# Minibinder design review: an archaeal uracil-DNA glycosylase-like protein

The target was a uracil-DNA glycosylase-like domain-containing protein from a Candidatus Bathyarchaeota archaeon.

Target sequence: MRVCTPFLDRQLKVIKPRIIMTLGRHSTAYIFSKMGIKFYGITRVHGRVYEAEFLGWKCYVIPTFHPAAALYNVNLRDDLLEDLLKMKSILEASEKS

Starting binder sequence: MSEKEEIKKELKEALDNGEASSFIIAFSDNEVYAYVRINDKDFDKDPKESSKLLKELLEILEQ

The two are predicted to dock like this:
Amino acid sequence: MRVCTPFLDRQLKVIKPRIIMTLGRHSTAYIFSKMGIKFYGITRVHGRVYEAEFLGWKCYVIPTFHPAAALYNVNLRDDLLEDLLKMKSILEASEKS
Amino acid sequence: MSEKEEIKKELKEALDNGEASSFIIAFSDNEVYAYVRINDKDFDKDPKESSKLLKELLEILEQ
């Protein structure tokens, strides 16, 4: 696990993001485990906004579908786009000019 | 080039090359700065097409 996660941890420490989107059940389960939250399935949680604290900073976590699931399912493609647009709206609201 | 810009460049190259297979996308400020790959070959048997789709959706966000 250390080899798979050091790259992720390094990027997050550099960026210190306001929002993290997890695309697909595996990345969502990984992030939820770091948050101490049980993962019950991507369909159930997609588009929801969670607050988390990683390595000393707070951010929102928004799960959504993996693009591979959306390749041949127009409903999932629309859901993925809708979740991305929701993330952008939240990001813009949280960043004052 | 800053470390944030290097990460952003890595994201673009992975999407262009069809090498991304699991994604976490990080957003800071008014820009999309990075995603982090978690390789998940068991669930993405067509990573070139899934990366292309994600790139198209992210371009909508940049407009």
């Amino acid at each position: 696990m250390r080899v798979c996660t050091p790259f992720l941890d390094r990027q997050l420490k550099v960026i210190k993001p306001r929002i993290i989107m997890t695309l697909g059940r595996h990345s969502t389960a990984y992030i939820f485990s770091k948050m101490g939250i049980k993962f019950y399935g991507i369909t159930r949680v997609h588009g929801r906004v969670y607050e988390a604290e990683f390595l000393g900073w707070k951010c929102y976590v928004i799960p959504t579908f993996h693009p591979a699931a959306a390749l041949y399912n127009v409903n999932l493609r629309d859901d993925l786009l809708e979740d991305l647009l929701k993330m952008k709206s939240i990001l813009e609201a949280s960043e004052k000019s | 080039m800053s470390e944030k810009e290097e990460i952003k460049k890595e994201l673009k190259e992975a999407l262009d090359n069809g090498e991304a297979s699991s994604f976490i996308i990080a957003f800071s400020d008014n820009e999309v700065y990075a995603y982090v790959r978690i390789n998940d070959k068991d669930f993405d048997k067509d990573p070139k097409e899934s990366s292309k789709l994600l790139k198209e959706l992210l371009e909508i966000l940049e407009q």

All structures and binding effects described here came from computation, not from experiment.

## 1. K4R and A34M

In the binder's first helix, K4 lay against target V14 and I15, while A34, in its second strand, grazed I15. Predicted binding by this candidate resembled that of the starting design, which was kept. R4 hydrogen-bonded to the target's I15 backbone and M34 found no lasting partner, with no evident net benefit.

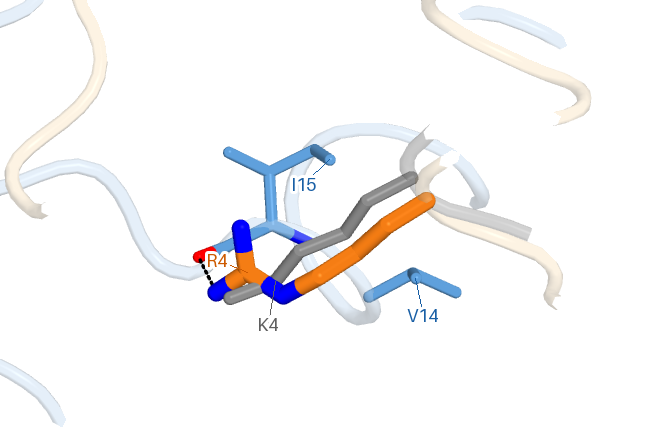
K4R beside target V14 and I15, with the old side chain gray, the new one orange and target residues blue. These views use one predicted model apiece and draw its polar contacts as dashes; the discussion ignores those that don't recur across predictions.

## 2. A34V and E62Y

Binder A34 only brushed target I15, and E62, ending the second helix, did the same with target K88. With both mutations made, the modelled interaction was preserved, and the starting design stayed. Y62 leaned on target K88, but V34 made no stable contact. Both positions seemed peripheral.

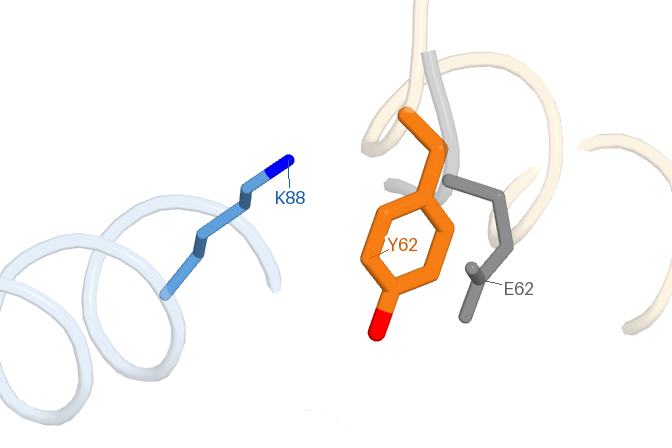
E62Y with target K88.

## 3. F23R, L53V and L54P

Binder F23, in the first strand, paired its backbone with target L23 and nestled against L23, H66 and P67. In the second helix, L53 touched target P67, A70 and L71, and L54 met target L23 and P67. The candidate's affinity was estimated to be far lower than the starting design's, and it was dropped. No reliable bound arrangement emerged. A charge in a nonpolar patch, a shortened side chain or a helix-breaking proline could each have contributed.

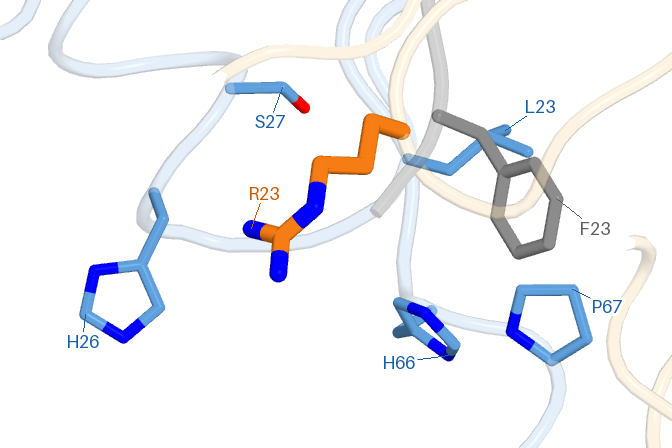
F23R with target L23, H26, S27, H66 and P67.

## 4. L11N and I25L

Binder L11, in the first helix, had no regular target partner. I25, in the first strand, paired with the backbone of target M21 and touched target L23. Predicted binding surpassed that of the starting design, making this the best design so far. L25 kept the same contacts, N11 hydrogen-bonded to target Q11, and binder Y35 settled against target L8 and Q11. Amides pair readily, so the new bond may have helped, though neither mutation was tested alone.

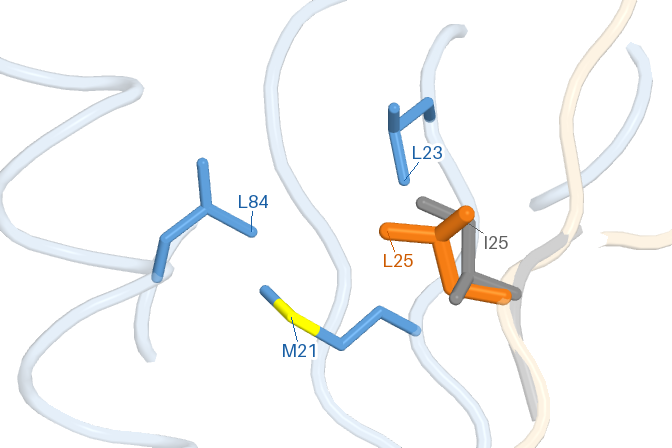
I25L with target M21, L23 and L84.

## 5. K4L, N30R and D40I

Binder K4 rested on target V14 and I15. Among the loop residues, N30 touched target E95 and D40 skimmed target M1 and R2. Once these mutations were made, the predicted interaction matched that of the best design so far, and none was kept. L4 retained only target V14, I40 reached target H26, and R30 formed no salt bridge with target E95. Small gains and losses may have cancelled.

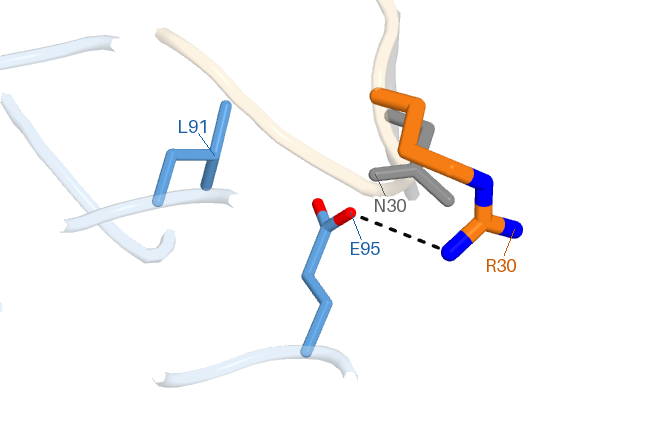
N30R with target L91 and E95.

## 6. A26I and F27I

In the binder's first strand, A26 faced target I15 and P17. F27 paired with the backbone of target R18 and I19 and lay against I19, M21, M87 and L91. Estimated affinity was close to that of the best design so far, which stood. I26 additionally reached target Q11 and L12, while I27 lost target M21 but kept the backbone pairing. That pairing apparently did not need an aromatic ring.

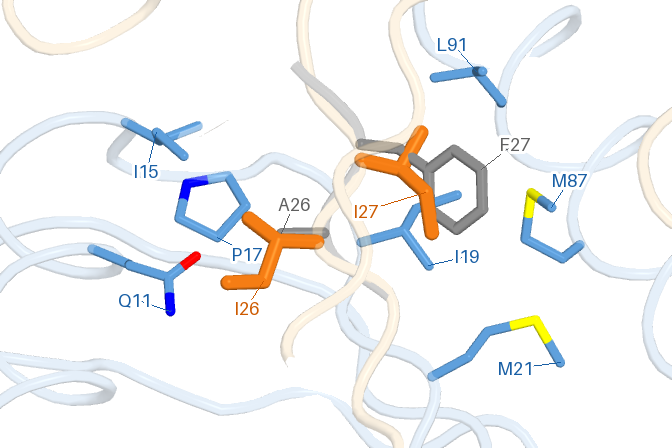
F27I and A26I with target Q11, I15, P17, I19, M21, M87 and L91.

## 7. F23W and F43Q

Binder F23 contacted target L23, H66 and P67 and made backbone hydrogen bonds to L23 and S27. Loop residue F43 covered target H26 and H66. Computed binding resembled that of the best design so far, and the candidate was set aside. W23 kept only its packing against target L23, and Q43 lost touch with the target. Binder I24 and V36 picked up contacts, but these did not clearly explain why the losses were tolerated.

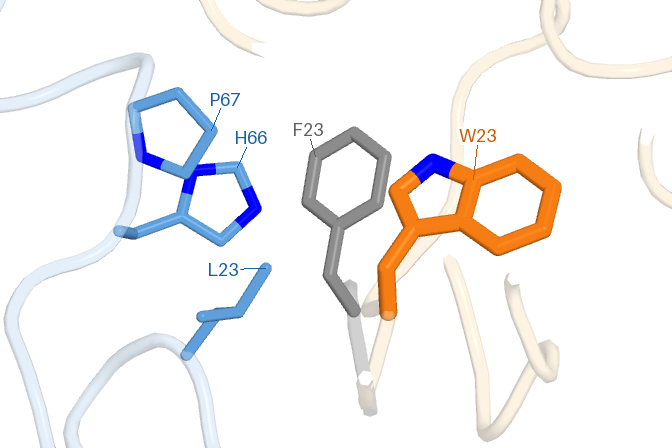
F23W with target L23, H66 and P67.

## 8. Y35V and L58M

Binder Y35, in the second strand, sat on target L8 and Q11, and L58, in the second helix, just reached target L84. With these mutations, the modelled interaction was strengthened, and both were carried forward. V35 held the same partners, while M58 had none. Binder I60 gained contact with target L84 and a backbone hydrogen bond to K88, although E3 lost its salt bridge to target R10. The benefit may have come from a shift in how the binder sat.

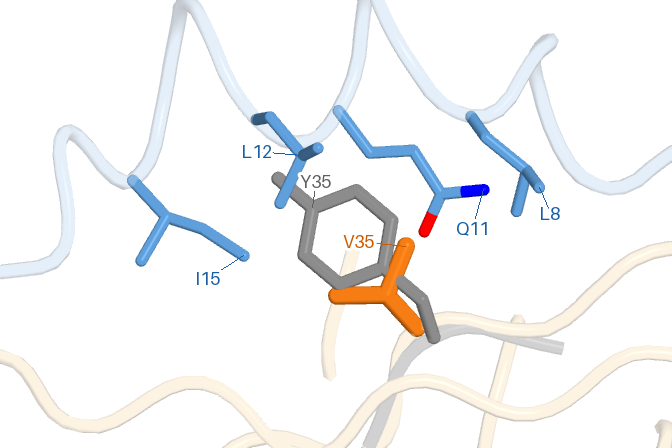
Y35V with target L8, Q11, L12 and I15.

## 9. N11H and L54K

Binder N11 hydrogen-bonded to target Q11, and L54 lightly touched target L23. Affinity was estimated to be far lower than that of the best design so far, and both mutations were discarded. H11 kept the hydrogen bond, whereas K54 had no consistent target contact. Lysine was the likelier culprit, since it put a charge in a nonpolar region, but its effect was not isolated.

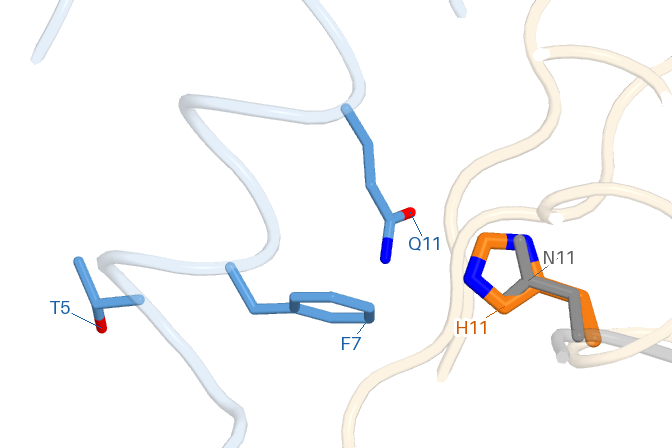
N11H with target T5, F7 and Q11.

## 10. E13R and V36W

Binder E13, in the first helix, made no lasting target contact, while V36, in the second strand, formed a backbone hydrogen bond to target Q11. Predicted binding trailed that of the best design so far, which was retained. Neither new residue engaged the target, and the bond from position 36 disappeared. The bulky tryptophan may have displaced the strand, though the charge reversal could also have mattered.

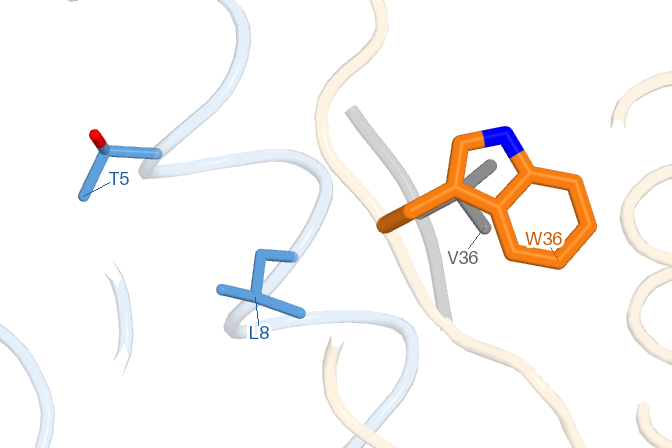
V36W with target T5 and L8.

## 11. L57I and L61V

Along the binder's second helix, L57 met target L80 and L84, and L61 met target L84, M87 and K88. Once both were replaced, the predicted interaction was undermined, and the leucines stayed. I57 added target L81, while V61 traded target M87 for L85 and made a backbone hydrogen bond to K88. The contacts did not explain the decline, but β-branched side chains generally suit helices less well than leucine.

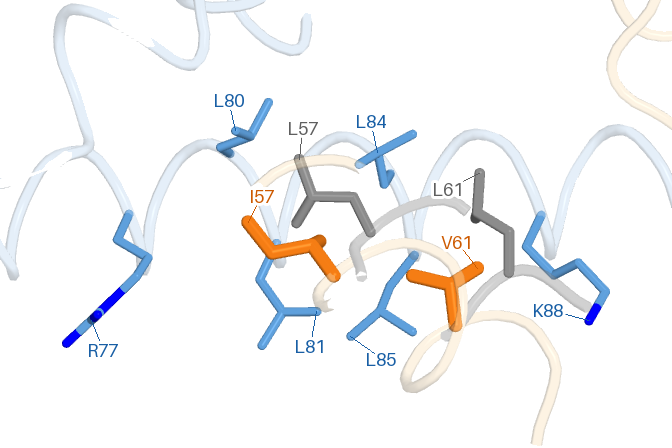
L61V and L57I with target R77, L80, L81, L84, L85 and K88, the old binder overlaid on the new pose.

## 12. F27V and N39M

Binder F27 paired with the backbone of target R18 and I19 and now touched R18 and L91. Loop residue N39 had no steady partner. Estimated affinity was higher than that of the best design so far, and this candidate replaced it. V27 kept the pairing and contacted target I19 and L91, M39 lay against target H26, and binder L54 closed onto target L23. Valine suits strands and methionine offered the histidine a flexible nonpolar surface, so either could have helped.

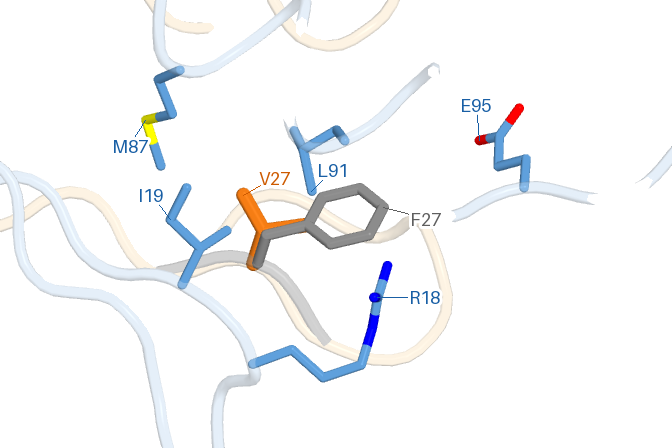
F27V with target R18, I19, M87, L91 and E95.

## 13. I7L and L57I

Binder I7, in the first helix, fitted against target Q11, V14 and I15, and L57 against target L80 and L84. Modelled binding fell short of the best design so far, and neither mutation was adopted. L7 gained target P6 but lost I15, while I57 kept the same partners. Losing I15 may have been costly, although L57I had also accompanied the predicted decline in candidate 11.

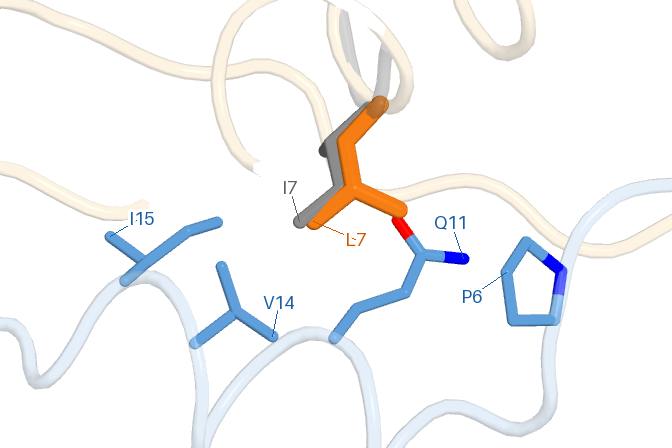
I7L with target P6, Q11, V14 and I15.

## 14. K4R, V35F and F43Y

Binder K4 touched target V14, V35 touched target L8 and Q11, and F43 touched target H26. With all three replaced, the predicted interaction was greatly strengthened, giving a new best design so far. R4 lay along target I15 and hydrogen-bonded to its backbone, F35 extended to target L12 and I15, and Y43 spanned target H26 and H66. K4R had brought no clear gain alongside A34M, so fuller coverage by the aromatic rings was a plausible cause, though the credit could not be divided.

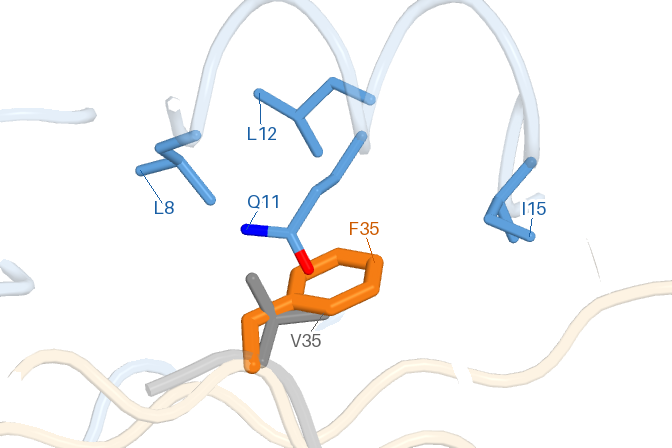
V35F with target L8, Q11, L12 and I15.

## 15. L53M and Q63F

Binder L53 rested on target P67 and L71, and the C-terminal Q63 grazed target K88. Affinity was estimated to be far lower than that of the best design so far, and the candidate was rejected. M53 left target P67 for A70 and R77 while keeping L71, and F63 reached target M87, K88 and L91. The added contacts did not account for the result, though methionine may have fitted less snugly than leucine.

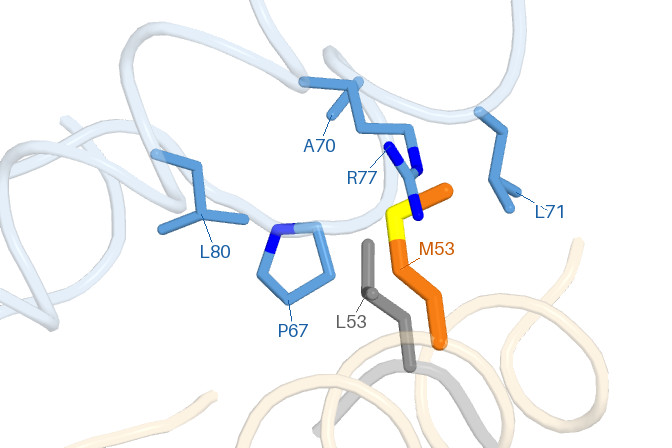
L53M with target P67, A70, L71, R77 and L80.

## 16. L53F, L57M and M58I

In the binder's second helix, L53 contacted target P67 and L71, L57 contacted target L80 and L84, and M58 had no stable partner. Predicted binding lagged far behind the best design so far, which was unchanged. F53 lost target L71 but reached A70, R77 and L80, M57 added target L23, and I58 stayed unengaged. Hydrogen bonds from binder D46 to target Y72 and from S50 to the target's A68 backbone vanished, suggesting that the extra bulk had shifted the helix.

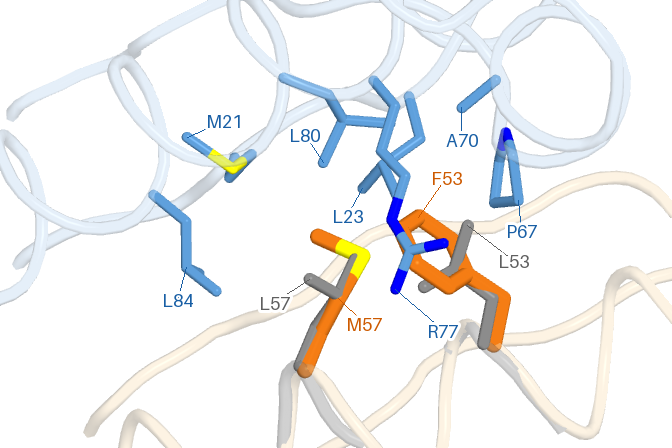
L53F and L57M with target M21, L23, P67, A70, R77, L80 and L84.

## 17. L53A and L61Y

Binder L53 sat against target P67 and L71, and L61 against target L84, M87 and K88. Once both mutations were made, the modelled interaction was severely undermined, and they were not kept. A53 touched target P67 and A68 but not L71. Y61 kept its partners and added a backbone hydrogen bond to target K88, while binder I24 lost target S27 and I31. Alanine may have underfilled its site, or tyrosine crowded its own.

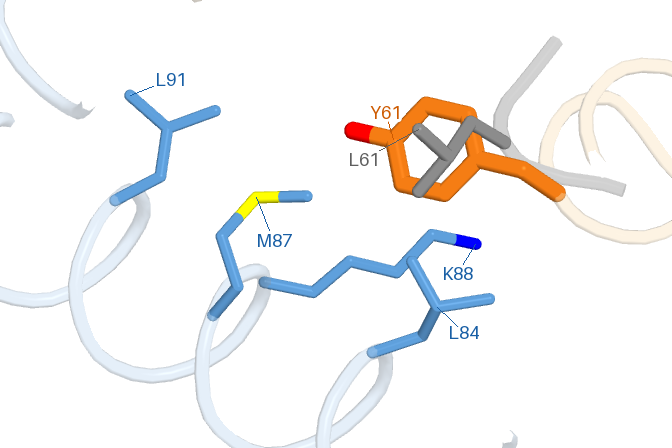
L61Y with target L84, M87, K88 and L91, the old binder overlaid on the new pose.

## The best design

Candidate 14 was the best overall, with a confidently modelled interface and predicted binding far above that of the starting design. It carried K4R, L11N, I25L, F27V, Y35F, N39M, F43Y and L58M.

Final binder sequence: MSEREEIKKENKEALDNGEASSFILAVSDNEVYAFVRIMDKDYDKDPKESSKLLKELMEILEQ

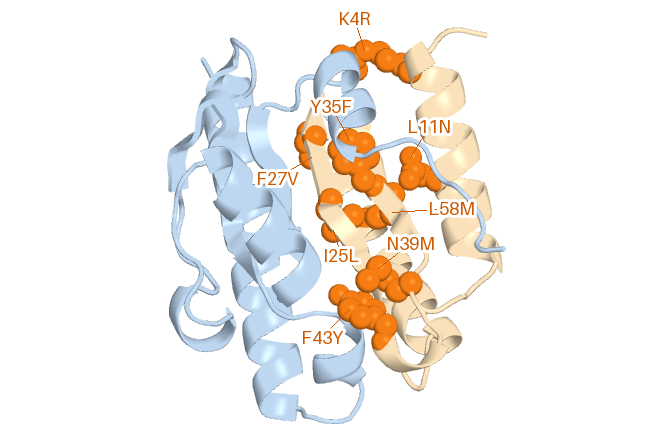
The final complex, with the target pale blue, the binder pale orange and side chains that differ from the start as orange spheres.

## What this target wants from a binder

The predictions favored a binder strand paired through its backbone with target R18, I19, M21 and L23, carrying nonpolar side chains at binder positions 23 to 27. Position 27 did not need to be large, as valine served well.

Against the target helix bearing L8, Q11, L12, V14 and I15, they favored isoleucine at binder position 7 and phenylalanine at 35, flanked by hydrogen bonds from R4 and N11. Binder M39 and Y43 covered target H26, with the tyrosine also reaching H66.

In the binder's second helix, they favored leucines at 53, 54, 57 and 61, facing target L23, P67, L71, L80, L84 and M87. Every candidate that altered one of these had weaker predicted binding, drastically so when 53 or 54 was involved, although each carried other mutations too. The models argued against resizing or branching these leucines, against charge or proline at 54, and more tentatively against tryptophan at 36. Extra contacts alone were a poor guide to predicted affinity.